A single leucine, exposed on one of the target's helices, is the place to begin. The target is the Nitrosopumilus output domain-containing protein, from the archaeal group Nitrososphaerota, and the binder is a nanobody.

Target sequence: MNLIQLQSSQSVSSNDSRAALVLSIEIVLMRKGGPQYHQVLARLERDYECKIFDCYEHPEFLKSVLQEVYPNDYQRIIDDLIVELDEMATQKEIAEFLNLLR

Starting nanobody: QVQLQESGGGLVQAGDSLRLSCAASGRTSSIRAMGWFRQAPGKEREFVAASGRSTVVSDSVKGRFTISRNNAKNTVYLQMNSLKPEDTAVYYCVALSYSSSGSSNPRSGLVYWGQGTQVTVSS

Predicted complex (target, then binder):
């Protein structure tokens, strides 16, 4: 059973989870507005020397920067991210990432 | 299920332009976002551009690359201008789709990847 769960082509790979999260985050933030999106990118580089792609492994960096750039909209951004991810939001690795952002 | 076919890669000189295409087929009405990642030799895969309800291009290529989409053809394009040797990579198309209502396979292709197309920029 465990081998079948790991080996079935139905499991989500870490590359798939990272791609879904990165695409969804980029789309949601750019939809909020270009200037604030670029502030997020600049602050991630300034404070953590990372890009959104790297935040898959450091959700706390993303959380900190998003709360700073969007102090009144943070929860709406998380809600929009869940909508953009759709069914992927329930996959184990993605759900764990989202839980750390809440 | 969704199938992705990239095209348009090749060998060019620095300063040249290239346009990559990624045509989607199959259950394309379920696609909610398409994008591009790239992987240079010895480096990790990185985000390049995405098109969903809006478009975004990574800062590393902003001002040089543009993403666009032809929904009638289910095709996303990456216009790459002012190419540099640093842009040399395999470029992968990716699509995110909704699971169809009533799907019996919970992992039935929410994320789809193309096979990649090589872009090589010589100095």
């Amino acid at each position: 059973m465990n081998l079948i769960q790991l080996q079935s082509s139905q499991s989500v790979s870490s590359n798939d989870s990272r791609a879904a999260l990165v695409l969804s985050i980029e789309i949601v933030l750019m939809r909020k507005g270009g200037p604030q999106y670029h502030q997020v990118l600049a602050r991630l580089e300034r404070d953590y020397e990372c890009k959104i792609f790297d935040c898959y492994e450091h959700p706390e960096f993303l959380k900190s920067v998003l709360q700073e750039v969007y102090p009144n909209d943070y929860q709406r951004i998380i809600d929009d991210l869940i909508v953009e991810l759709d069914e992927m939001a329930t996959q184990k690795e993605i759900a764990e990432f989202l839980n750390l952002l809440r | 299920q969704v199938q992705l076919q990239e095209s348009g890669g090749g060998l060019v000189q620095a300063g040249d332009s290239l346009r990559l295409s990624c045509a989607a087929s199959g259950r394309t009405s379920s696609i909610r976002a398409m994008g591009w990642f790239r992987q240079a030799p010895g480096k990790e895969r990185e985000f390049v551009a995405a098109s969903g309800r809006s478009t975004v291009v990574s800062d590393s290529v902003k001002g040089r690359f543009t993403i666009s989409r032809n929904n009638a053809k289910n095709t996303v394009y990456l216009q790459m201008n002012s190419l540099k040797p640093e842009d040399t990579a395999v470029y992968y198309c990716v699509a995110l789709s909704y699971s169809s209502s009533g799907s019996s396979n919970p992992r039935s292709g929410l994320v789809y990847w193309g096979q990649g197309t090589q872009v090589t920029v010589s100095s």

Numbering simply counts along each chain and follows no antibody scheme. The leucine is the target's Leu23, and in the starting model the binder's Phe37, Phe47, Val94 and Leu96 all gather on it. Around it lie more oily target residues: Ala19, Val22, Ile27 and Met30. The rim is charged, with acidic Asp16, Glu84, Asp86 and Glu87 on one side and basic Arg31 on another. So what does such a surface ask of a binder?

Everything here is computed: the complexes are predicted structures, the verdicts on binding come from how those predictions score, and nothing has been measured.

## Val111→Met

Q: Val111 sits near the end of the binder's CDR3. What does the longer, more flexible methionine do there?

A: This design ranks lower than the parent sequence, so valine stays. Val111 rests against the target's Asp16 and Met88. With methionine, the model gives no placement reliable enough to read contacts from. One inference is that the longer chain suits this spot less well than compact valine.

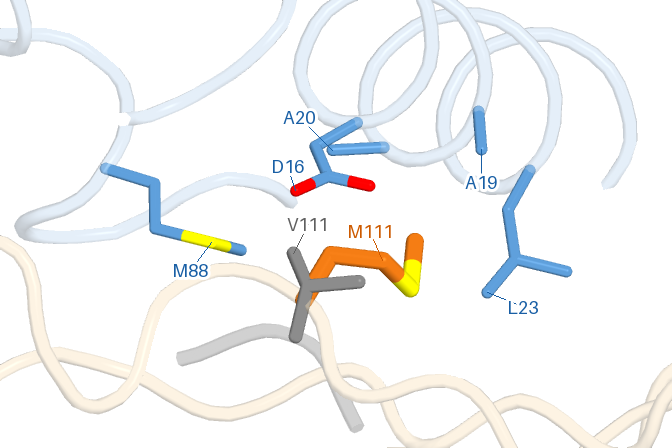
Close-up of Val111→Met, with the old side chain in gray, the new one in orange and the target's Asp16, Ala19, Ala20, Leu23 and Met88 in blue. Here and below, any dashes link polar atoms that lie close in one sampled model; some don't hold up in repeat predictions, and the text doesn't count them.

## Ala50→Leu

Q: Ala50 belongs to CDR2. What if this small side chain becomes a much larger oily one, leucine?

A: Computed binding goes down, and the parent sequence keeps its alanine. Ala50 touches the target's Ile27, an oily neighbor that leucine should suit in character. Size is therefore the likelier problem, though the leucine version has no trustworthy pose to confirm it.

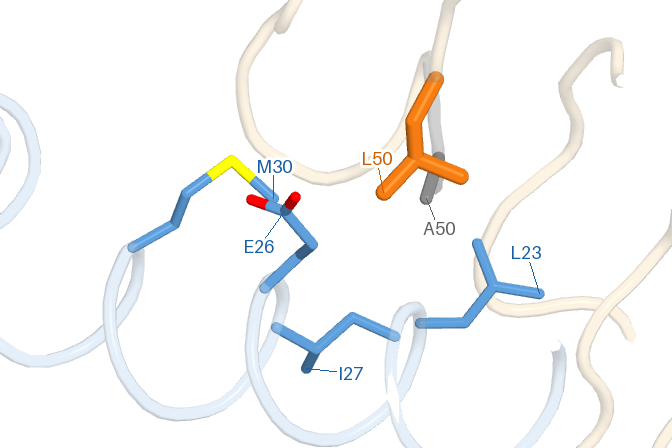
Close-up of Ala50→Leu beside the target's Leu23, Glu26, Ile27 and Met30.

## Val94→Thr

Q: Threonine is close to valine in size but carries a hydroxyl group. How does that trade work at Val94, at the start of CDR3?

A: It is disfavored by the calculation, and Val94 is retained. The valine lies against the target's Leu23, an oil-on-oil contact. The threonine design gives no dependable contacts, but since size hardly changes, the added polarity is the probable cause.

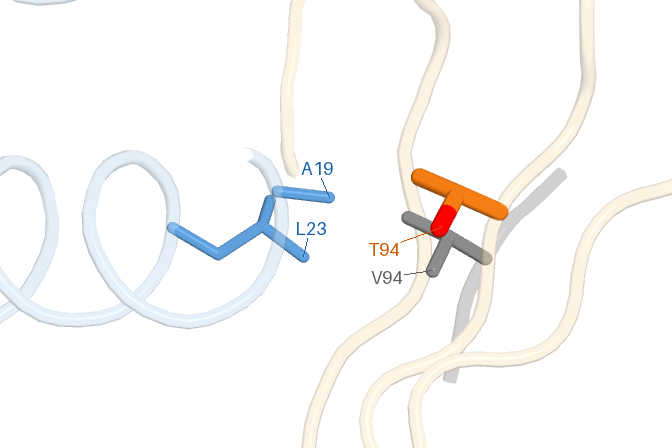
Close-up of Val94→Thr, with the target's Ala19 and Leu23.

## Arg32→Asn

Q: Arg32 is in CDR1. Can asparagine, shorter and uncharged, stand in for it?

A: The predicted effect is negative, so the arginine remains. In the parent sequence, the Arg32 side chain hydrogen-bonds to the backbone of the target's Glu84. The asparagine version cannot be placed with confidence. Losing a positive charge beside an acidic stretch of the target plausibly hurts.

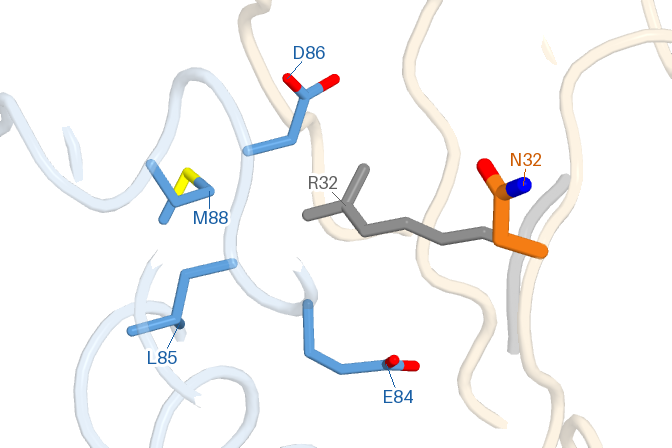
Close-up of Arg32→Asn, the variant laid onto the earlier design's pose, with the target's Glu84, Leu85, Asp86 and Met88.

## Leu110→Trp

Q: Leu110 sits late in CDR3. What happens when it becomes tryptophan, the largest side chain available?

A: This design ranks higher, and Trp110 joins the parent sequence. Leu110 already meets the target's Glu87 and Met88; the tryptophan keeps both and reaches Gln91 as well. Elsewhere, the binder's Glu46 gains a salt bridge with the target's Lys51, and the binder's Trp113 now touches Asn15. The larger aromatic surface probably helps by covering more of the target.

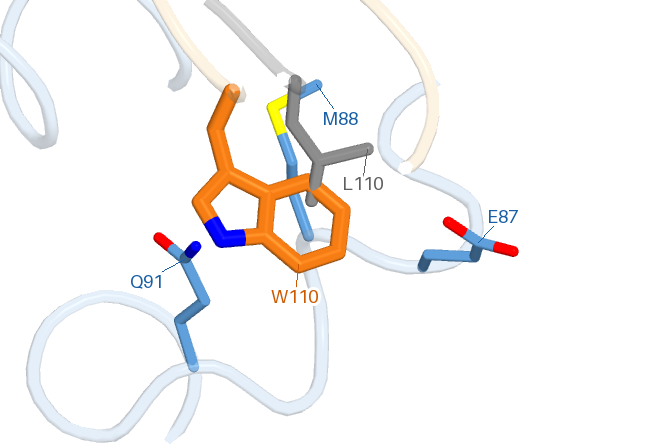
Close-up of Leu110→Trp, with the target's Glu87, Met88 and Gln91.

## Ala50→Val

Q: Back in CDR2, what does valine, only modestly larger than alanine, do at position 50?

A: Computed binding goes up by a large margin, and Val50 is carried forward. Alanine touches only the target's Ile27, while valine meets both Ile27 and Leu23. The binder's Glu44 also moves from an unfavorable neighbor, the target's Asp54, to a salt bridge with Arg18, though Glu46 loses its bridge to Lys51. A little more oily bulk seems to suit this spot.

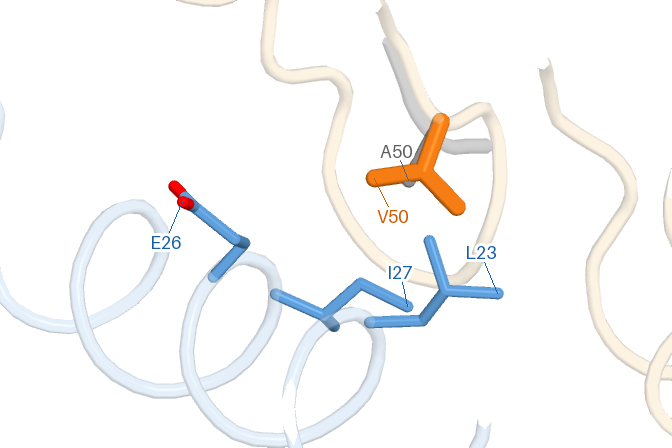
Close-up of Ala50→Val, with the target's Leu23, Glu26 and Ile27.

## Arg32→Ser/Trp110→Leu

Q: Two swaps arrive together: Arg32 in CDR1 becomes serine, and Trp110 in CDR3 returns to leucine. How does the pair fare?

A: It is predicted to bind far worse, and neither swap is kept. Serine makes no lasting contact where Arg32 had bonded to the backbone of Glu84. Leucine only grazes the target's Met88, where tryptophan had covered Met88 and Gln91. The binder's Ser54 and Ser99 also lose their hydrogen bonds, to the backbone of Ile27 and to Glu87. Both swaps shrink a side chain, which may explain the loosening, but their shares of the loss cannot be separated.

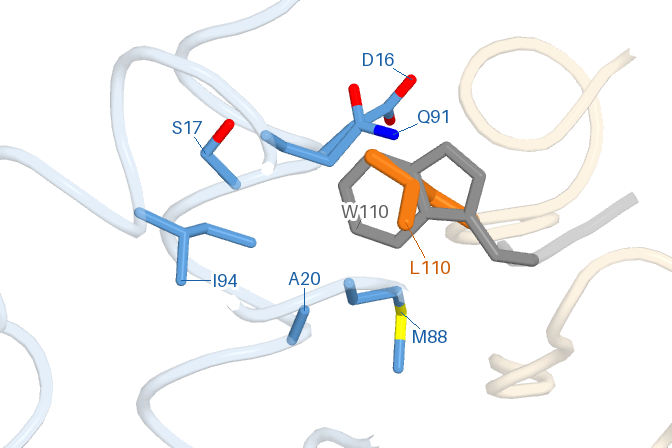
Close-up of the Trp110→Leu part of the pair, with the target's Asp16, Ser17, Ala20, Met88, Gln91 and Ile94.

## Arg32→Tyr

Q: Could a large aromatic side chain, tyrosine, serve at position 32 instead of arginine?

A: The calculation strongly disfavors it, and Arg32 stays. Tyrosine does find a partner, the target's Met88, but the hydrogen bond to the Glu84 backbone is gone. Farther off, the binder's Phe37 loses Val22 and its Glu44 loses the salt bridge with Arg18. Since bulk is still present, the missing positive charge is the more likely fault.

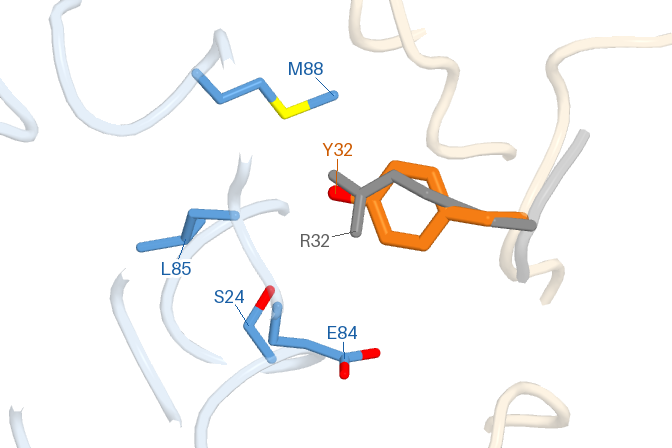
Close-up of Arg32→Tyr, with the target's Ser24, Glu84, Leu85 and Met88.

## Ser54→Ala/Tyr112→Ser

Q: In CDR2, Ser54 loses its hydroxyl to become alanine, while in CDR3 Tyr112 shrinks to serine. What does the pair do?

A: This design is predicted to bind better, and both swaps enter the parent sequence. Ser54 had bonded to the backbone of the target's Ile27 and touched Met30 and Arg31. Alanine gives up that bond but lies against all three residues. The binder's neighboring Arg53 gains a hydrogen bond from its backbone to Arg31. Position 112 has no lasting contact before or after, so the contacts point toward position 54, but they do not prove which swap matters.

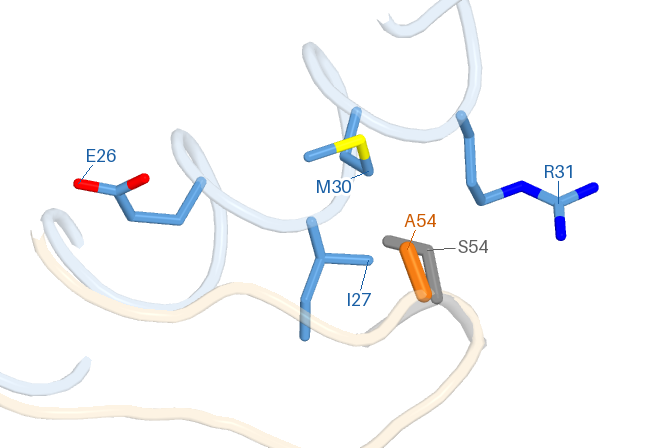
Close-up of the Ser54→Ala part of the pair, with the target's Glu26, Ile27, Met30 and Arg31.

## Val56→Asn

Q: Val56 is another CDR2 residue. What does polar asparagine offer in its place?

A: Less, by this calculation: the design ranks lower and valine is retained. Valine nestles against the target's Glu26, Met30 and Tyr37. Asparagine still touches Met30 and Tyr37 and even adds hydrogen bonds to Glu26 and Tyr37. The new bonds evidently do not make up the difference, perhaps because a polar group fits poorly beside Met30.

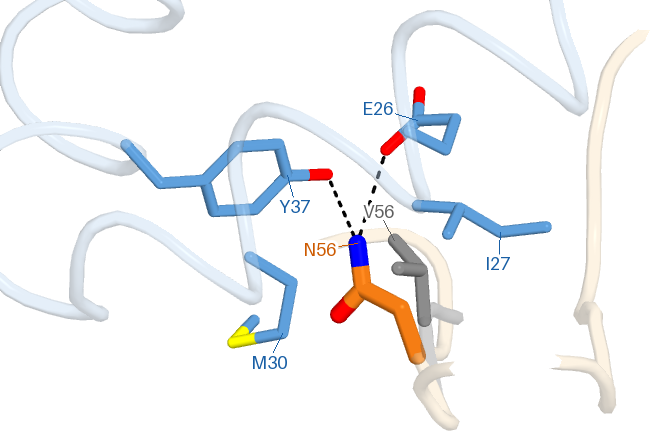
Close-up of Val56→Asn, with the target's Glu26, Ile27, Met30 and Tyr37.

## Val56→Ile/Tyr98→Phe

Q: Now Val56 grows slightly, to isoleucine, while Tyr98 in CDR3 loses its hydroxyl to become phenylalanine. Where does that lead?

A: To a much lower rank, so both original residues stay. In the parent sequence, Val56 keeps its contacts with Glu26, Met30 and Tyr37, and Tyr98 lies against the target's Asp86. The paired design has no pose firm enough to interpret. Both changes look mild on paper, and nothing here shows which one does the damage.

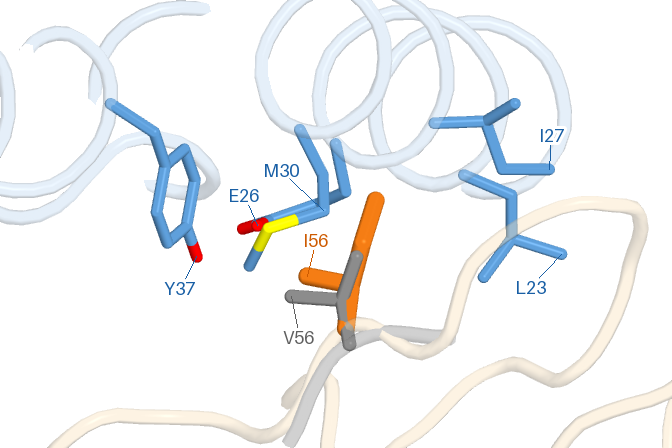
Close-up of the Val56→Ile part of the pair, the variant laid onto the earlier design's pose, with the target's Leu23, Glu26, Ile27, Met30 and Tyr37.

## Ala54→Met/Ser99→Tyr

Q: Both swaps here add bulk: Ala54 in CDR2 becomes methionine, and Ser99 in CDR3 becomes tyrosine. Does larger mean better?

A: Not in this case; the predicted effect is negative and neither is adopted. Methionine touches the same target residues as alanine: Ile27, Met30 and Arg31. Tyrosine, however, loses the hydrogen bond Ser99 makes to Glu87, and the backbone bond from the binder's Arg53 to Arg31 disappears too. Those losses fit the lower rank, but the two swaps remain entangled.

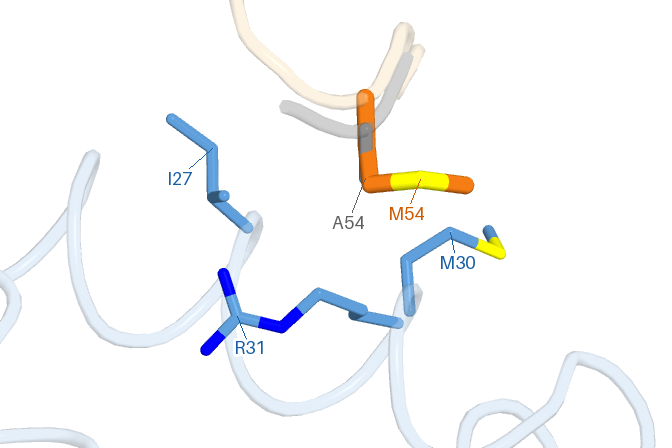
Close-up of the Ala54→Met part of the pair, with the target's Ile27, Met30 and Arg31.

## Asp59→Glu

Q: Asp59 lies at the edge of CDR2. What if its acid group sits on a longer chain, as in glutamate?

A: Computed binding is essentially unchanged, and the aspartate is kept. In the current model, Asp59 makes only glancing contact with the target's Leu41 and Lys51. Glutamate bonds to His38 and lies against Leu41, yet these extra contacts bring no predicted gain. The contacts alone do not say why.

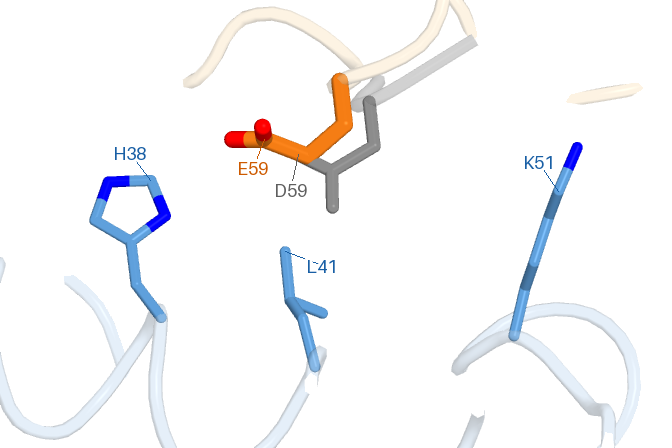
Close-up of Asp59→Glu, with the target's His38, Leu41 and Lys51.

## Asp59→Gln

Q: And if position 59 gives up its negative charge altogether, as glutamine?

A: Again the ranking hardly moves, and Asp59 remains. Glutamine settles against Leu41, while the binder's Lys62 loses its contact with His38. With only slight contact to begin with, this position probably contributes little, charged or not.

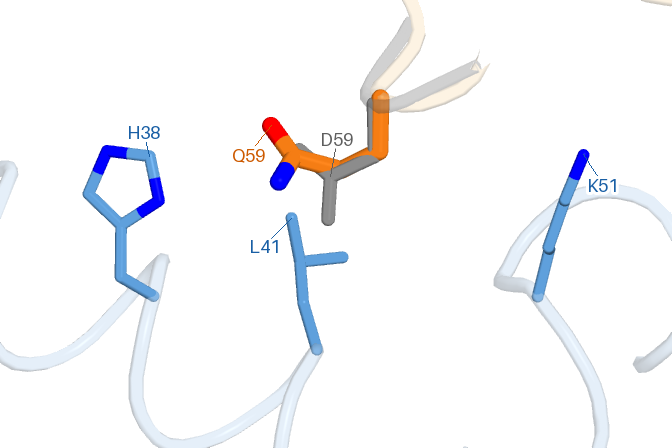
Close-up of Asp59→Gln, with the target's His38, Leu41 and Lys51.

## Arg107→Thr

Q: Arg107 is a long, charged residue in CDR3. What changes when it becomes short, neutral threonine?

A: Practically nothing: the design ranks level with the parent sequence, which keeps its arginine. Neither side chain holds a lasting contact with the target, so a neutral result is unsurprising.

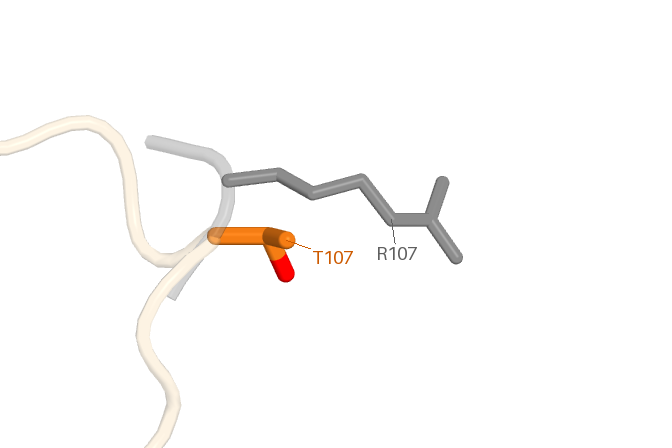
Close-up of Arg107→Thr, where no target residue is close enough to be drawn.

## Val50→Leu

Q: Position 50 now holds valine. What does one more step in size, to leucine, bring?

A: A steep drop in computed binding, so Val50 stays. Valine touches Leu23 and Ile27; the leucine design offers no reliable pose. The oily character is the same, so the added bulk is the likely culprit.

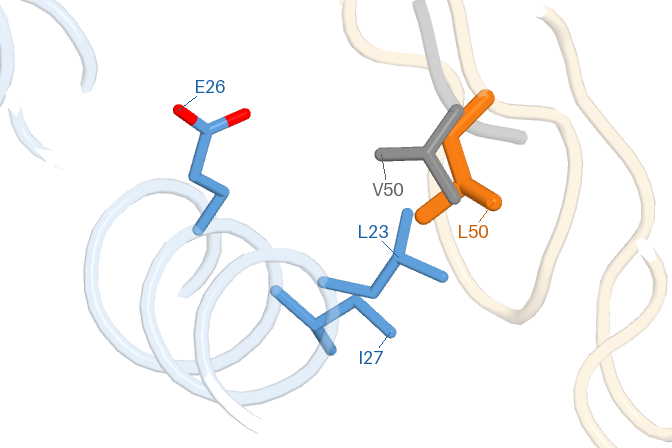
Close-up of Val50→Leu, with the target's Leu23, Glu26 and Ile27.

## The best design, and what this target wants

The best design carries Ala50→Val, Ser54→Ala, Leu110→Trp and Tyr112→Ser, and is predicted to bind far better than the start.

Final nanobody: QVQLQESGGGLVQAGDSLRLSCAASGRTSSIRAMGWFRQAPGKEREFVAVSGRATVVSDSVKGRFTISRNNAKNTVYLQMNSLKPEDTAVYYCVALSYSSSGSSNPRSGWVSWGQGTQVTVSS

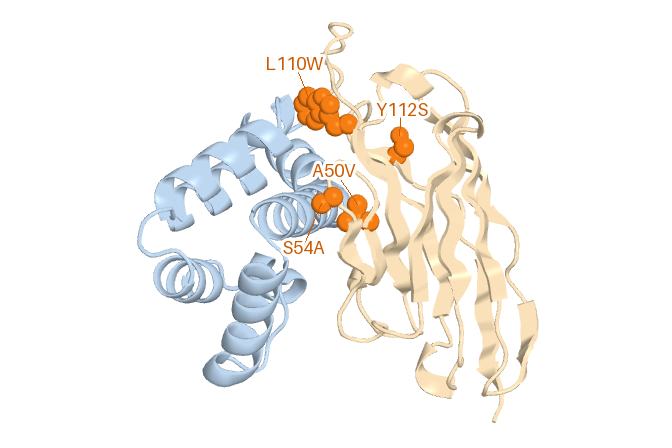
The whole final complex, with the target in pale blue, the binder in pale orange and the side chains that differ from the start as orange spheres.

The predictions favor an oily center around the target's Leu23. Phe37, Phe47, Val94 and Leu96 cover it; of these, only Val94 was varied, and polar threonine is disfavored there. Position 50 wants valine: alanine ranks lower, and leucine fails in both backgrounds. Position 56 also favors valine over asparagine, while isoleucine was tried only alongside Tyr98→Phe.

At the acidic edge, position 32 favors arginine. Asparagine and tyrosine both rank lower, as does serine, though serine came with a second swap. Position 110 favors broad, aromatic tryptophan across Glu87, Met88 and Gln91, and position 111 favors valine over methionine. Ser99 is worth keeping for its bond to Glu87, with the caution that its only replacement came in a pair.

Position 54 appears to suit a small alanine, but that swap arrived with Tyr112→Ser, so the credit stays shared. Positions 59 and 107 tolerate the changes tried and offer little predicted gain. The things to avoid, then, are excess bulk at position 50, polar groups against the oily center, and loss of the positive charge at position 32.